# Minibinder design against a gammaproteobacterial GDP-mannose pyrophosphatase

An arginine stands out at this site on GDP-mannose pyrophosphatase from Gammaproteobacteria: it follows two prolines on a surface otherwise rich in acidic side chains. The design facing it is an 80-residue helical minibinder. All structures and binding outcomes here come from computation, not experiment.

Target sequence: MSYIQRKAIYQGHIVDVGLETFQPEGHEPFEFEIVRHPGGAAVVALNEQNQVCLLRQYRPAVNGWIWEIPAGKIDFEEPPRQTAERELQEEVGLQANDWDDLGDMFSSPGFCNEIVSLYLARTLTQGAHNREPHELMEVHWVDFSTALEWAQSNKIRDAKTVIALYRSQALL

Starting binder: RRRLDRAEEIFERLLALLRRARAGDSTGIIDEVEAAFDDLAETRVISPSGYYRVAWKIADHLSGEDAQELRDLVQRREYV

Predicted starting complex, target first:
């Protein structure tokens, strides 16, 4: 009952910005700038040596290389786990037989409706990757305990990666 | 793990409803979405947001009163 309408402002290649009107029950209506995003899925892939797959990936928005778990935008009409599965295969060449739901997260709910679904994947099988030519990333296998230390010490600053690592710990 | 498999079957039910709504067939869609949400709740899946997003897309293809009714249903279950 809160959302009323949207006036489009900018629809770019990546962001879809609009001015949206909301009226929560019992409140006066207000307008708010909202970035709409189809959502994402991300995966902690853990091998039998207790190492997690981390990508060192270049991100223009922060002008630097950061540590992330494999992730992608939900571009297809598919369950979010299938997005995570596809991105794991495309970026790293991995398939997994055991999946656990780690919940989801809001990325920046102050202005963006992106929700990232998080998964733990185990029982991995290595195949060929299918990365796009312009994807700037390195694949690293890092001991799970070391990855947690990096999350705790601010070496990993990507929110979905930190959250998924800590939530995975509860299942191990 | 079996909970994820069942939840994903429910996701496919919602996608089928989306396809019907896009084709202009709104017959019983709101009731079927509500049934899917009830079944989803029984799976106790932690991350239902993607499922609610499909239902919101279904509402975008419904007319007037039906669209609002479905959006209200989605918001009662969680949010945007």
């Amino acid at each position: 009952m809160s959302y009323i309408q949207r006036k489009a402002i900018y629809q770019g290649h990546i962001v879809d910005v609009g001015l949206e009107t909301f009226q929560p029950e019992g409140h006066e209506p207000f307008e708010f700038e909202i970035v709409r995003h189809p959502g994402g899925a991300a995966v902690v892939a853990l091998n039998e040596q207790n190492q997690v797959c981390l990508l060192r990936q270049y991100r223009p928005a922060v002008n630097g290389w950061i540590w992330e778990i494999p992730a992608g935008k939900i571009d297809f009409e598919e369950p979010p786990r299938q997005t995570a599965e596809r991105e794991l295969q495309e970026e790293v060449g991995l398939q997994a037989n055991d999946w656990d739901d780690l919940g989801d997260m809001f990325s920046s709910p102050g202005f963006c409706n992106e929700i990232v679904s998080l998964y733990l994947a185990r029982t991995l099988t290595q195949g060929a990757h299918n990365r796009e030519p312009h994807e700037l990333m390195e694949v690293h296998w890092v001991d799970f305990s070391t990855a947690l230390e990096w999350a705790q010490s601010n070496k990993i600053r990507d929110a979905k990666t930190v959250i998924a690592l800590y939530r995975s710990q509860a299942l191990l | 793990r079996r909970r994820l498999d069942r939840a994903e079957e429910i996701f496919e039910r919602l996608l089928a409803l989306l396809r019907r709504a896009r084709a202009g067939d709104s017959t019983g869609i709101i009731d079927e979405v509500e049934a899917a949400f009830d079944d989803l709740a029984e799976t106790r899946v932690i991350s239902p947001s993607g499922y609610y997003r499909v239902a919101w897309k279904i509402a975008d293809h419904l007319s007037g009163e039906d669209a609002q009714e479905l959006r209200d249903l989605v918001q009662r279950r969680e949010y945007v």

The binder's first helix runs along target Glu77 to Arg81. A binder loop meets the target strand around Asp101 to Asp104, the third helix reaches target Asn113 and Ile115, and the fourth touches the target's N-terminus. Each variant is built on, and compared with, the best design so far, called the reference.

## 1. Ile46 to Lys and Gly50 to Asn

In the starting binder, loop residue Ile46 rests on target Gly103 and makes a backbone hydrogen bond to target Asp101, while Gly50, in the third helix, only grazes target Pro80. Our calculations indicate that the two substitutions favor complex formation, and this variant becomes the reference.

Lys46 keeps the backbone bond and lies against Asp101. Asn50 packs against target Pro80 and Ile115 and hydrogen-bonds to target Ser117, and binder Ser49 gains a backbone bond to target Asp104. Filling space at position 50 plausibly helps, though neither substitution is tested alone.

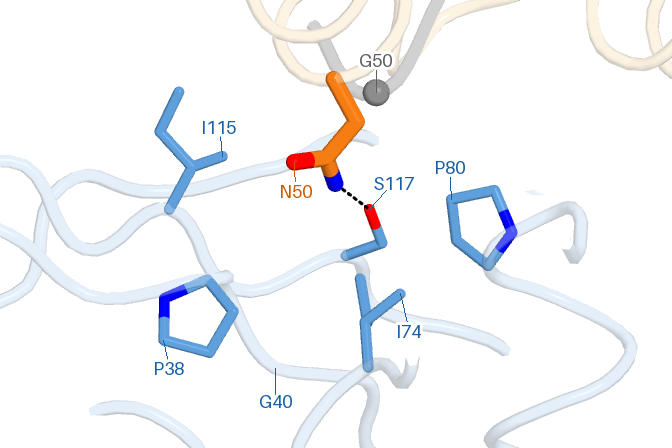
Gly50 to Asn near target Pro80, Ile115 and Ser117, with the old residue gray, the new one orange and target residues blue. Here and below, any dashes link polar atoms that lie close in one sampled model; only those that persist from model to model count as bonds in the text.

## 2. Phe11 to Arg

Phe11, in the binder's first helix, covers target Glu78, Pro79 and Pro80. With arginine there, the binder is predicted to grip the target more loosely than the reference does, so Phe11 stays.

Arg11 touches Pro79 and hydrogen-bonds to the backbone of target Glu77 and Glu78, but the binder shifts and its Glu8 loses a salt bridge to target Arg81. An aromatic ring probably suits the two prolines better than a flexible, charged chain.

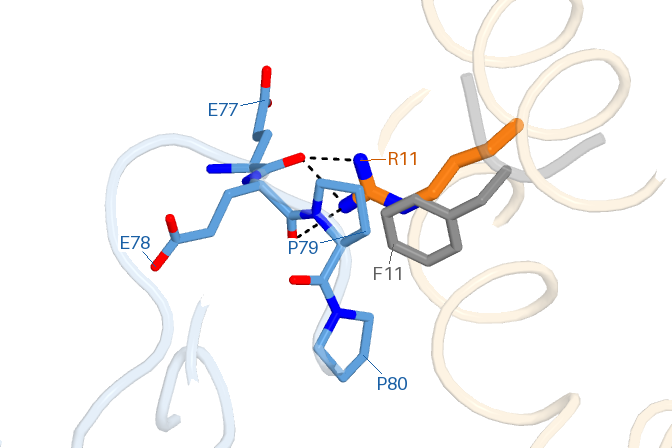
Phe11 to Arg beside target Glu77, Glu78, Pro79 and Pro80.

## 3. Phe11 to Met and Ser47 to Asp

Binder Phe11 sits on the proline pair, while loop residue Ser47 hydrogen-bonds to target Asp101 and lies against target Gly103 and Asp104. Once both substitutions are in the sequence, predicted affinity is far lower, and they are dropped.

No reliable bound arrangement emerges. Repulsion between Asp47 and the target's aspartates is one possible cause, and loss of the aromatic ring is another.

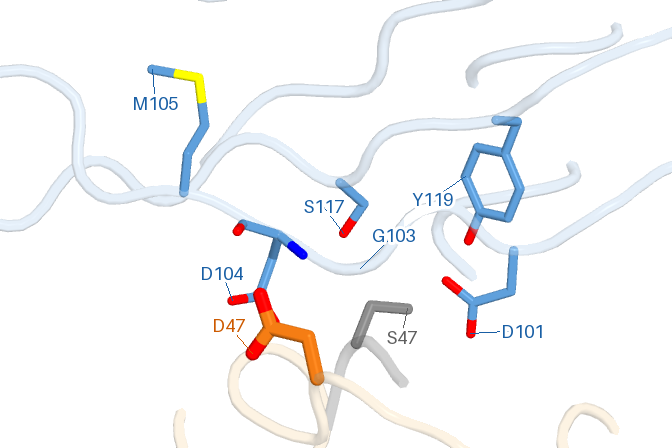
Ser47 to Asp, overlaid on the reference pose, near target Asp101, Gly103 and Asp104.

## 4. Arg22 to Tyr and Ser47 to Lys

Arg22, in the binder's first helix, forms a salt bridge with target Glu77, and Ser47 sits against the target strand. For predicted binding, this pair of substitutions is highly detrimental, and the reference stands.

Again the binder cannot be placed with confidence. Lysine may be too long for position 47 despite its complementary charge, but the missing Arg22 salt bridge could also matter.

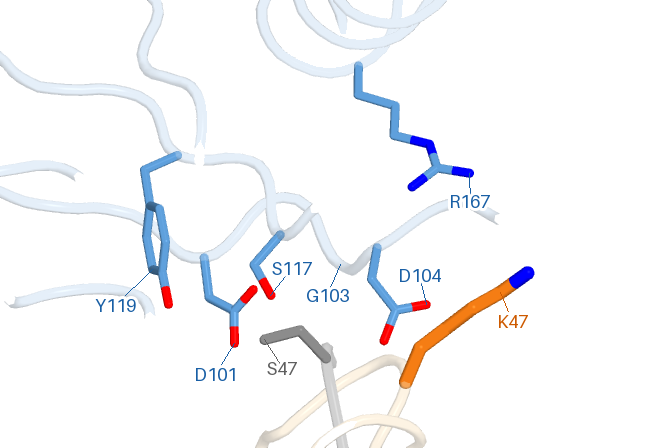
Ser47 to Lys among target Asp101, Asp104, Tyr119 and Arg167.

## 5. Leu15 to Met and Arg53 to His

Leu15, in the binder's first helix, touches target Glu77 and Glu78. Arg53, in the third, hydrogen-bonds to the backbone of target Asn113 and leans on target Ile115. Computed affinity after the substitutions stands below that of the reference, so neither is kept.

Met15 touches only Glu77, and His53 only Ile115. Histidine may be too short to reach the Asn113 backbone, although its effect cannot be separated from methionine's.

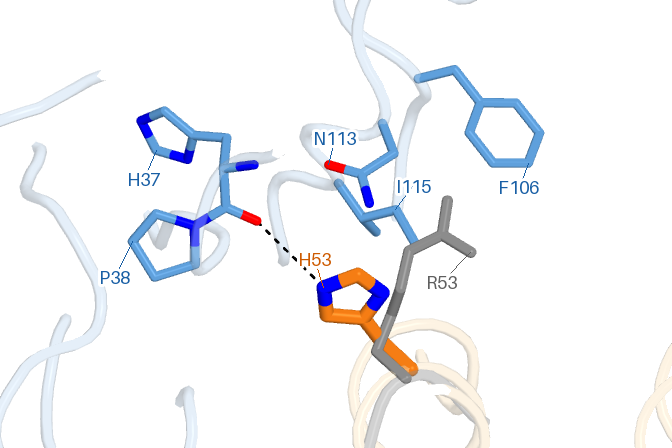
Arg53 to His near target Phe106, Asn113 and Ile115.

## 6. Arg53 to Lys

Binder Arg53, which contacts target Asn113 and Ile115, now changes alone. Modelled binding is roughly preserved, and the reference keeps arginine.

Lys53 hydrogen-bonds to the backbones of target His37 and Asn113, and to the Asn113 side chain. Either long, positively charged donor appears able to serve here.

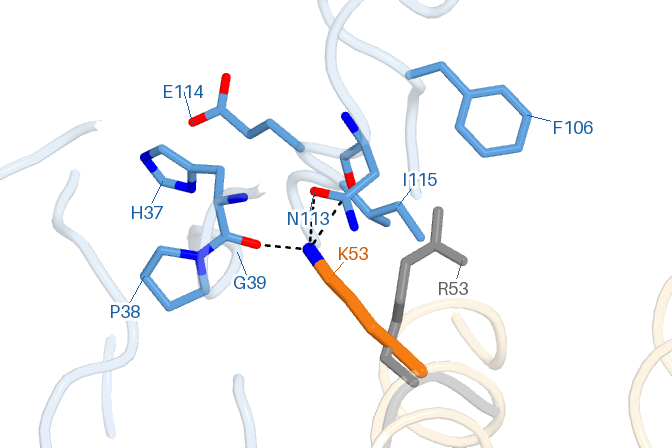
Arg53 to Lys near target His37, Asn113 and Ile115.

## 7. Gln68 to Met

Gln68, in the binder's fourth helix, rests against target Met1. Our calculations indicate that methionine is about neutral toward complex formation, and it is not carried forward.

Met68 only brushes Met1, which suggests that this contact at the end of the target chain contributes little.

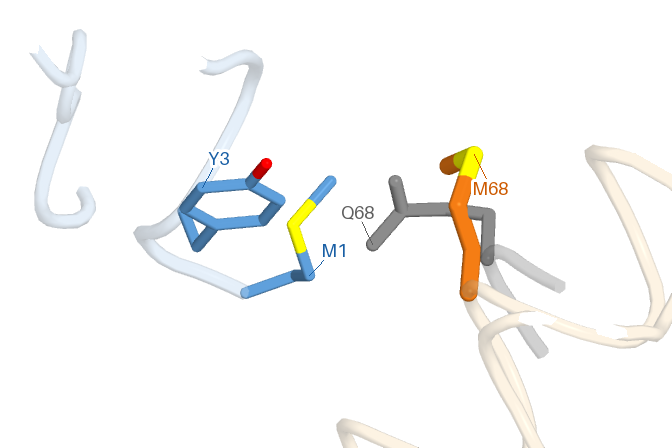
Gln68 to Met beside target Met1 and Tyr3.

## 8. Glu8 to Thr and Arg19 to Gln

Both residues form salt bridges from the binder's first helix, Glu8 to target Arg81 and Arg19 to target Glu77. Once they are replaced, the binder is expected to hold the target more loosely than the reference does, so both originals stay.

Thr8 touches only target Pro79, and Gln19 makes no lasting contact. Losing two charge pairs probably explains the decline, with the share of each unknown.

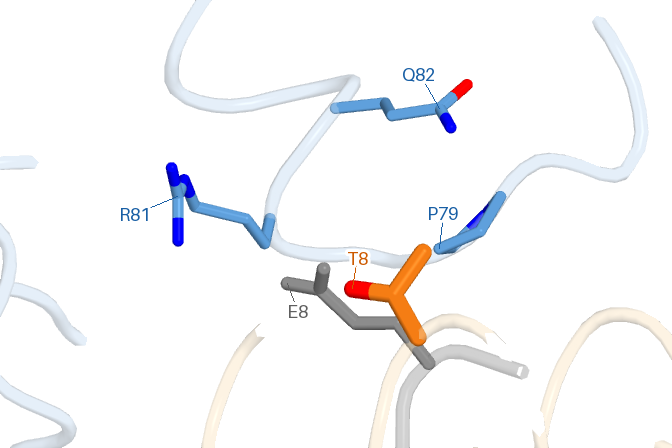
Glu8 to Thr beside target Pro79, Arg81 and Gln82.

## 9. Arg53 to Phe

Binder Arg53 both donates a hydrogen bond to target Asn113 and packs against target Ile115. With phenylalanine in its place, predicted affinity is much lower, and arginine remains.

The calculations yield no trustworthy complex. The rigid ring cannot donate a hydrogen bond, so the result fits the idea that position 53 needs a donor with reach.

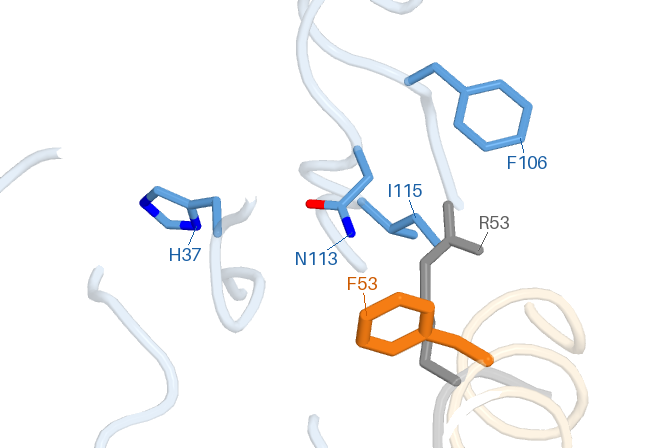
Arg53 to Phe near target His37, Phe106, Asn113 and Ile115.

## 10. Leu15 to Val

Binder Leu15 lies against target Glu77 and Glu78. For binding to the target, valine is predicted to be beneficial, and it enters the reference.

Val15 touches only Glu77, so the contacts do not explain the gain. A shorter side chain may simply fit more easily against this target loop.

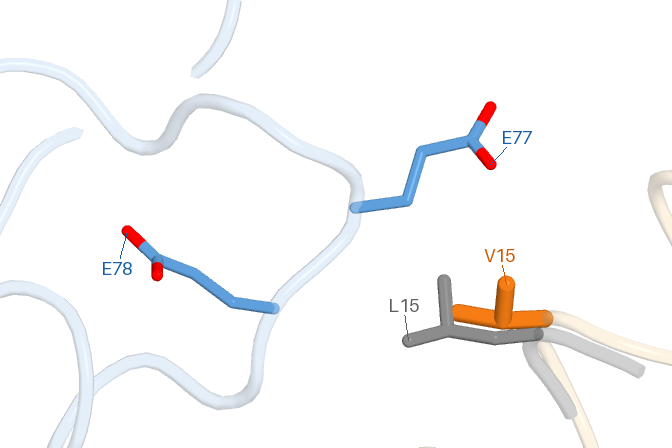
Leu15 to Val beside target Glu77 and Glu78.

## 11. Glu8 to Asp

Binder Glu8 packs against target Pro79 and Arg81 and pairs with the arginine's charge. Computed affinity after the substitution stands above that of the reference, and Asp8 is carried forward.

Asp8 keeps the salt bridge and the Pro79 contact. Binder Leu4 gains packing against target Arg81 and Trp99, and binder Arg3 pairs with target Asp101, although binder Ser47 loses its bonds to that aspartate. The shorter acid may draw the start of the helix closer to the target.

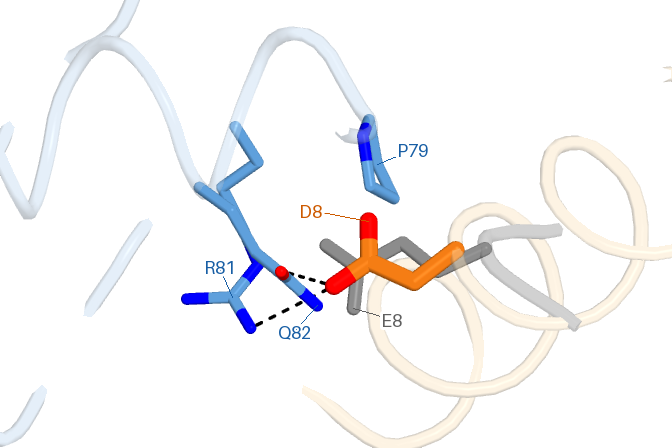
Glu8 to Asp beside target Pro79, Arg81 and Gln82.

## 12. Asp8 to Gly

Binder Asp8 touches target Pro79 and bridges to target Arg81. With glycine there, modelled binding is severely impaired, and the reference keeps Asp8.

Gly8 scarcely reaches Pro79. The salt bridge disappears along with the contacts that Arg3 and Leu4 have just gained, even as Ser47 recovers its bonds. The missing charge is a likely cause, and glycine may also destabilize the helix.

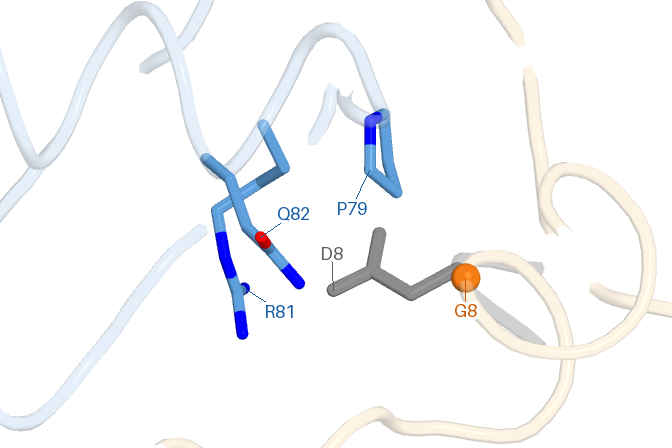
Asp8 to Gly beside target Pro79, Arg81 and Gln82.

## 13. Phe11 to Ile and Ser47 to Thr

Binder Phe11 spans target Glu78 to Pro80, and Ser47 now hydrogen-bonds to the backbone of target Gly103. Our calculations indicate that these substitutions strongly disfavor complex formation, so both are discarded.

Ile11 reaches only target Pro79. Thr47 adds contacts, including a hydrogen bond to target Tyr119, but binder Asn50 loses target Ile115 and binder Arg19 loses target Glu77. Poorer coverage of the prolines, extra bulk in the loop, or both may be responsible.

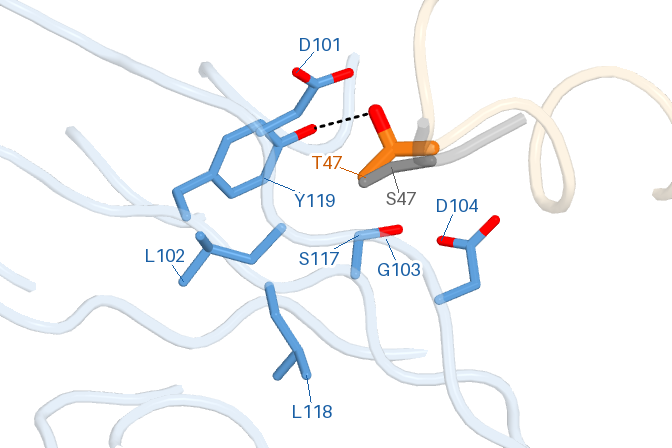
Ser47 to Thr among target Gly103, Asp104, Ser117 and Tyr119.

## 14. Ser49 to Gly and Val80 to Gln

Ser49, in the binder's third helix, bonds to target Asp104 through both backbone and side chain, and touches target Ile115. Val80, the binder's last residue, has no persistent contact. With both substitutions, the binder is predicted to grip the target more tightly, making this the new reference.

Gly49 keeps only the backbone bond, Gln80 finds no stable partner, and binder Asn50 gains a hydrogen bond to the backbone of target Gly40. Removing the serine side chain may let the helix settle closer, though an effect of Gln80 cannot be excluded.

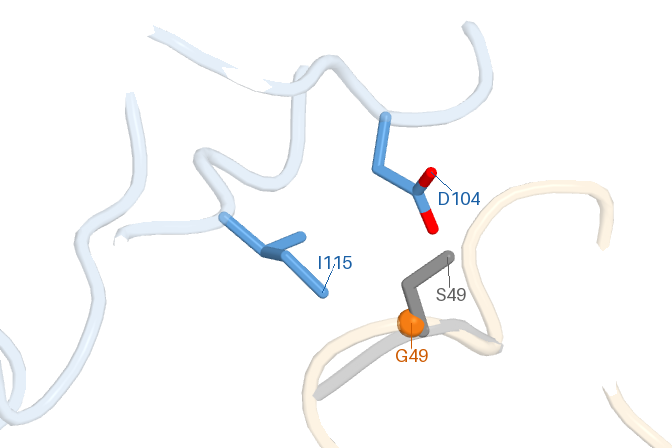
Ser49 to Gly beside target Asp104 and Ile115.

## 15. Arg1 to Ala

Binder Arg1 hydrogen-bonds to the backbone of target Asn97 and forms a salt bridge with target Asp98. Once alanine is in the sequence, predicted affinity is essentially unchanged, and the reference retains Arg1.

Ala1 loses both interactions and just skims target Trp99. Polar contacts from an exposed, probably mobile terminus seem to be worth little.

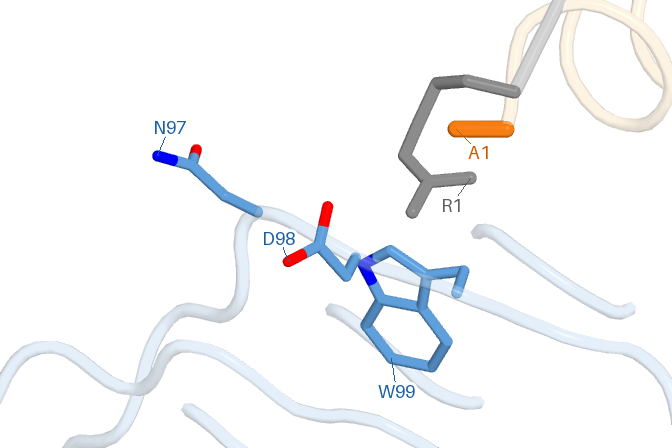
Arg1 to Ala near target Asn97, Asp98 and Trp99.

## 16. Lys46 to Ile and Gly49 to Ser

Binder Lys46 and Gly49 make backbone hydrogen bonds to target Asp101 and Asp104, respectively. Restoring both starting residues is predicted to be detrimental to binding, and the reference stands.

Ile46 spreads over target Asp101, Leu102 and Gly103, and Ser49 regains its side-chain contacts, so lost contacts do not explain the result. Lysine may better suit the acidic strand, or glycine may allow a closer fit.

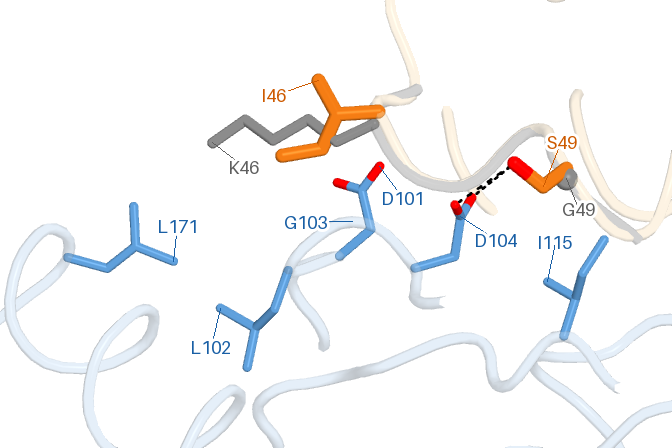
Lys46 to Ile and Gly49 to Ser near target Asp101 to Asp104 and Ile115.

## The resulting design

Variant 14 is the best overall, with far better predicted binding than the start and a confidently modelled interface. It carries Glu8 to Asp, Leu15 to Val, Ile46 to Lys, Ser49 to Gly, Gly50 to Asn and Val80 to Gln.

Final binder: RRRLDRADEIFERLVALLRRARAGDSTGIIDEVEAAFDDLAETRVKSPGNYYRVAWKIADHLSGEDAQELRDLVQRREYQ

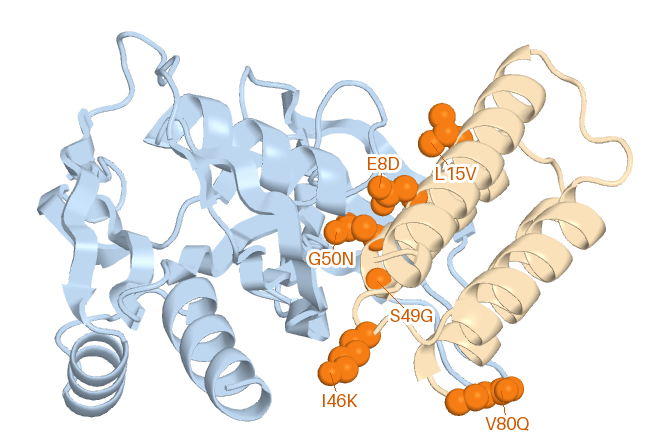
The final complex, with the target pale blue, the binder pale orange and side chains that differ from the start as orange spheres.

## What this target wants from a binder

Along the binder's first helix, the predictions favor an acid at position 8 facing target Arg81, preferably aspartate, and phenylalanine at 11 over the target's proline pair. Valine is preferred to leucine at 15. Arginines at 19 and 22 complement target Glu77, although neither is tested alone.

Against the target strand, the favored binder combines Lys46, Ser47, Gly49 and Asn50, which supply backbone hydrogen bonds, small side chains at close quarters and an amide reaching target Ser117. This evidence all comes from paired substitutions. Binder position 53 does best with a long, positively charged donor, either arginine or lysine, while positions 1 and 68 tolerate the changes tried.

The predictions argue against glycine at 8, arginine at 11 and phenylalanine at 53. Enlarging Ser47 also looks risky, since every variant that does so fares far worse, though always alongside a second substitution.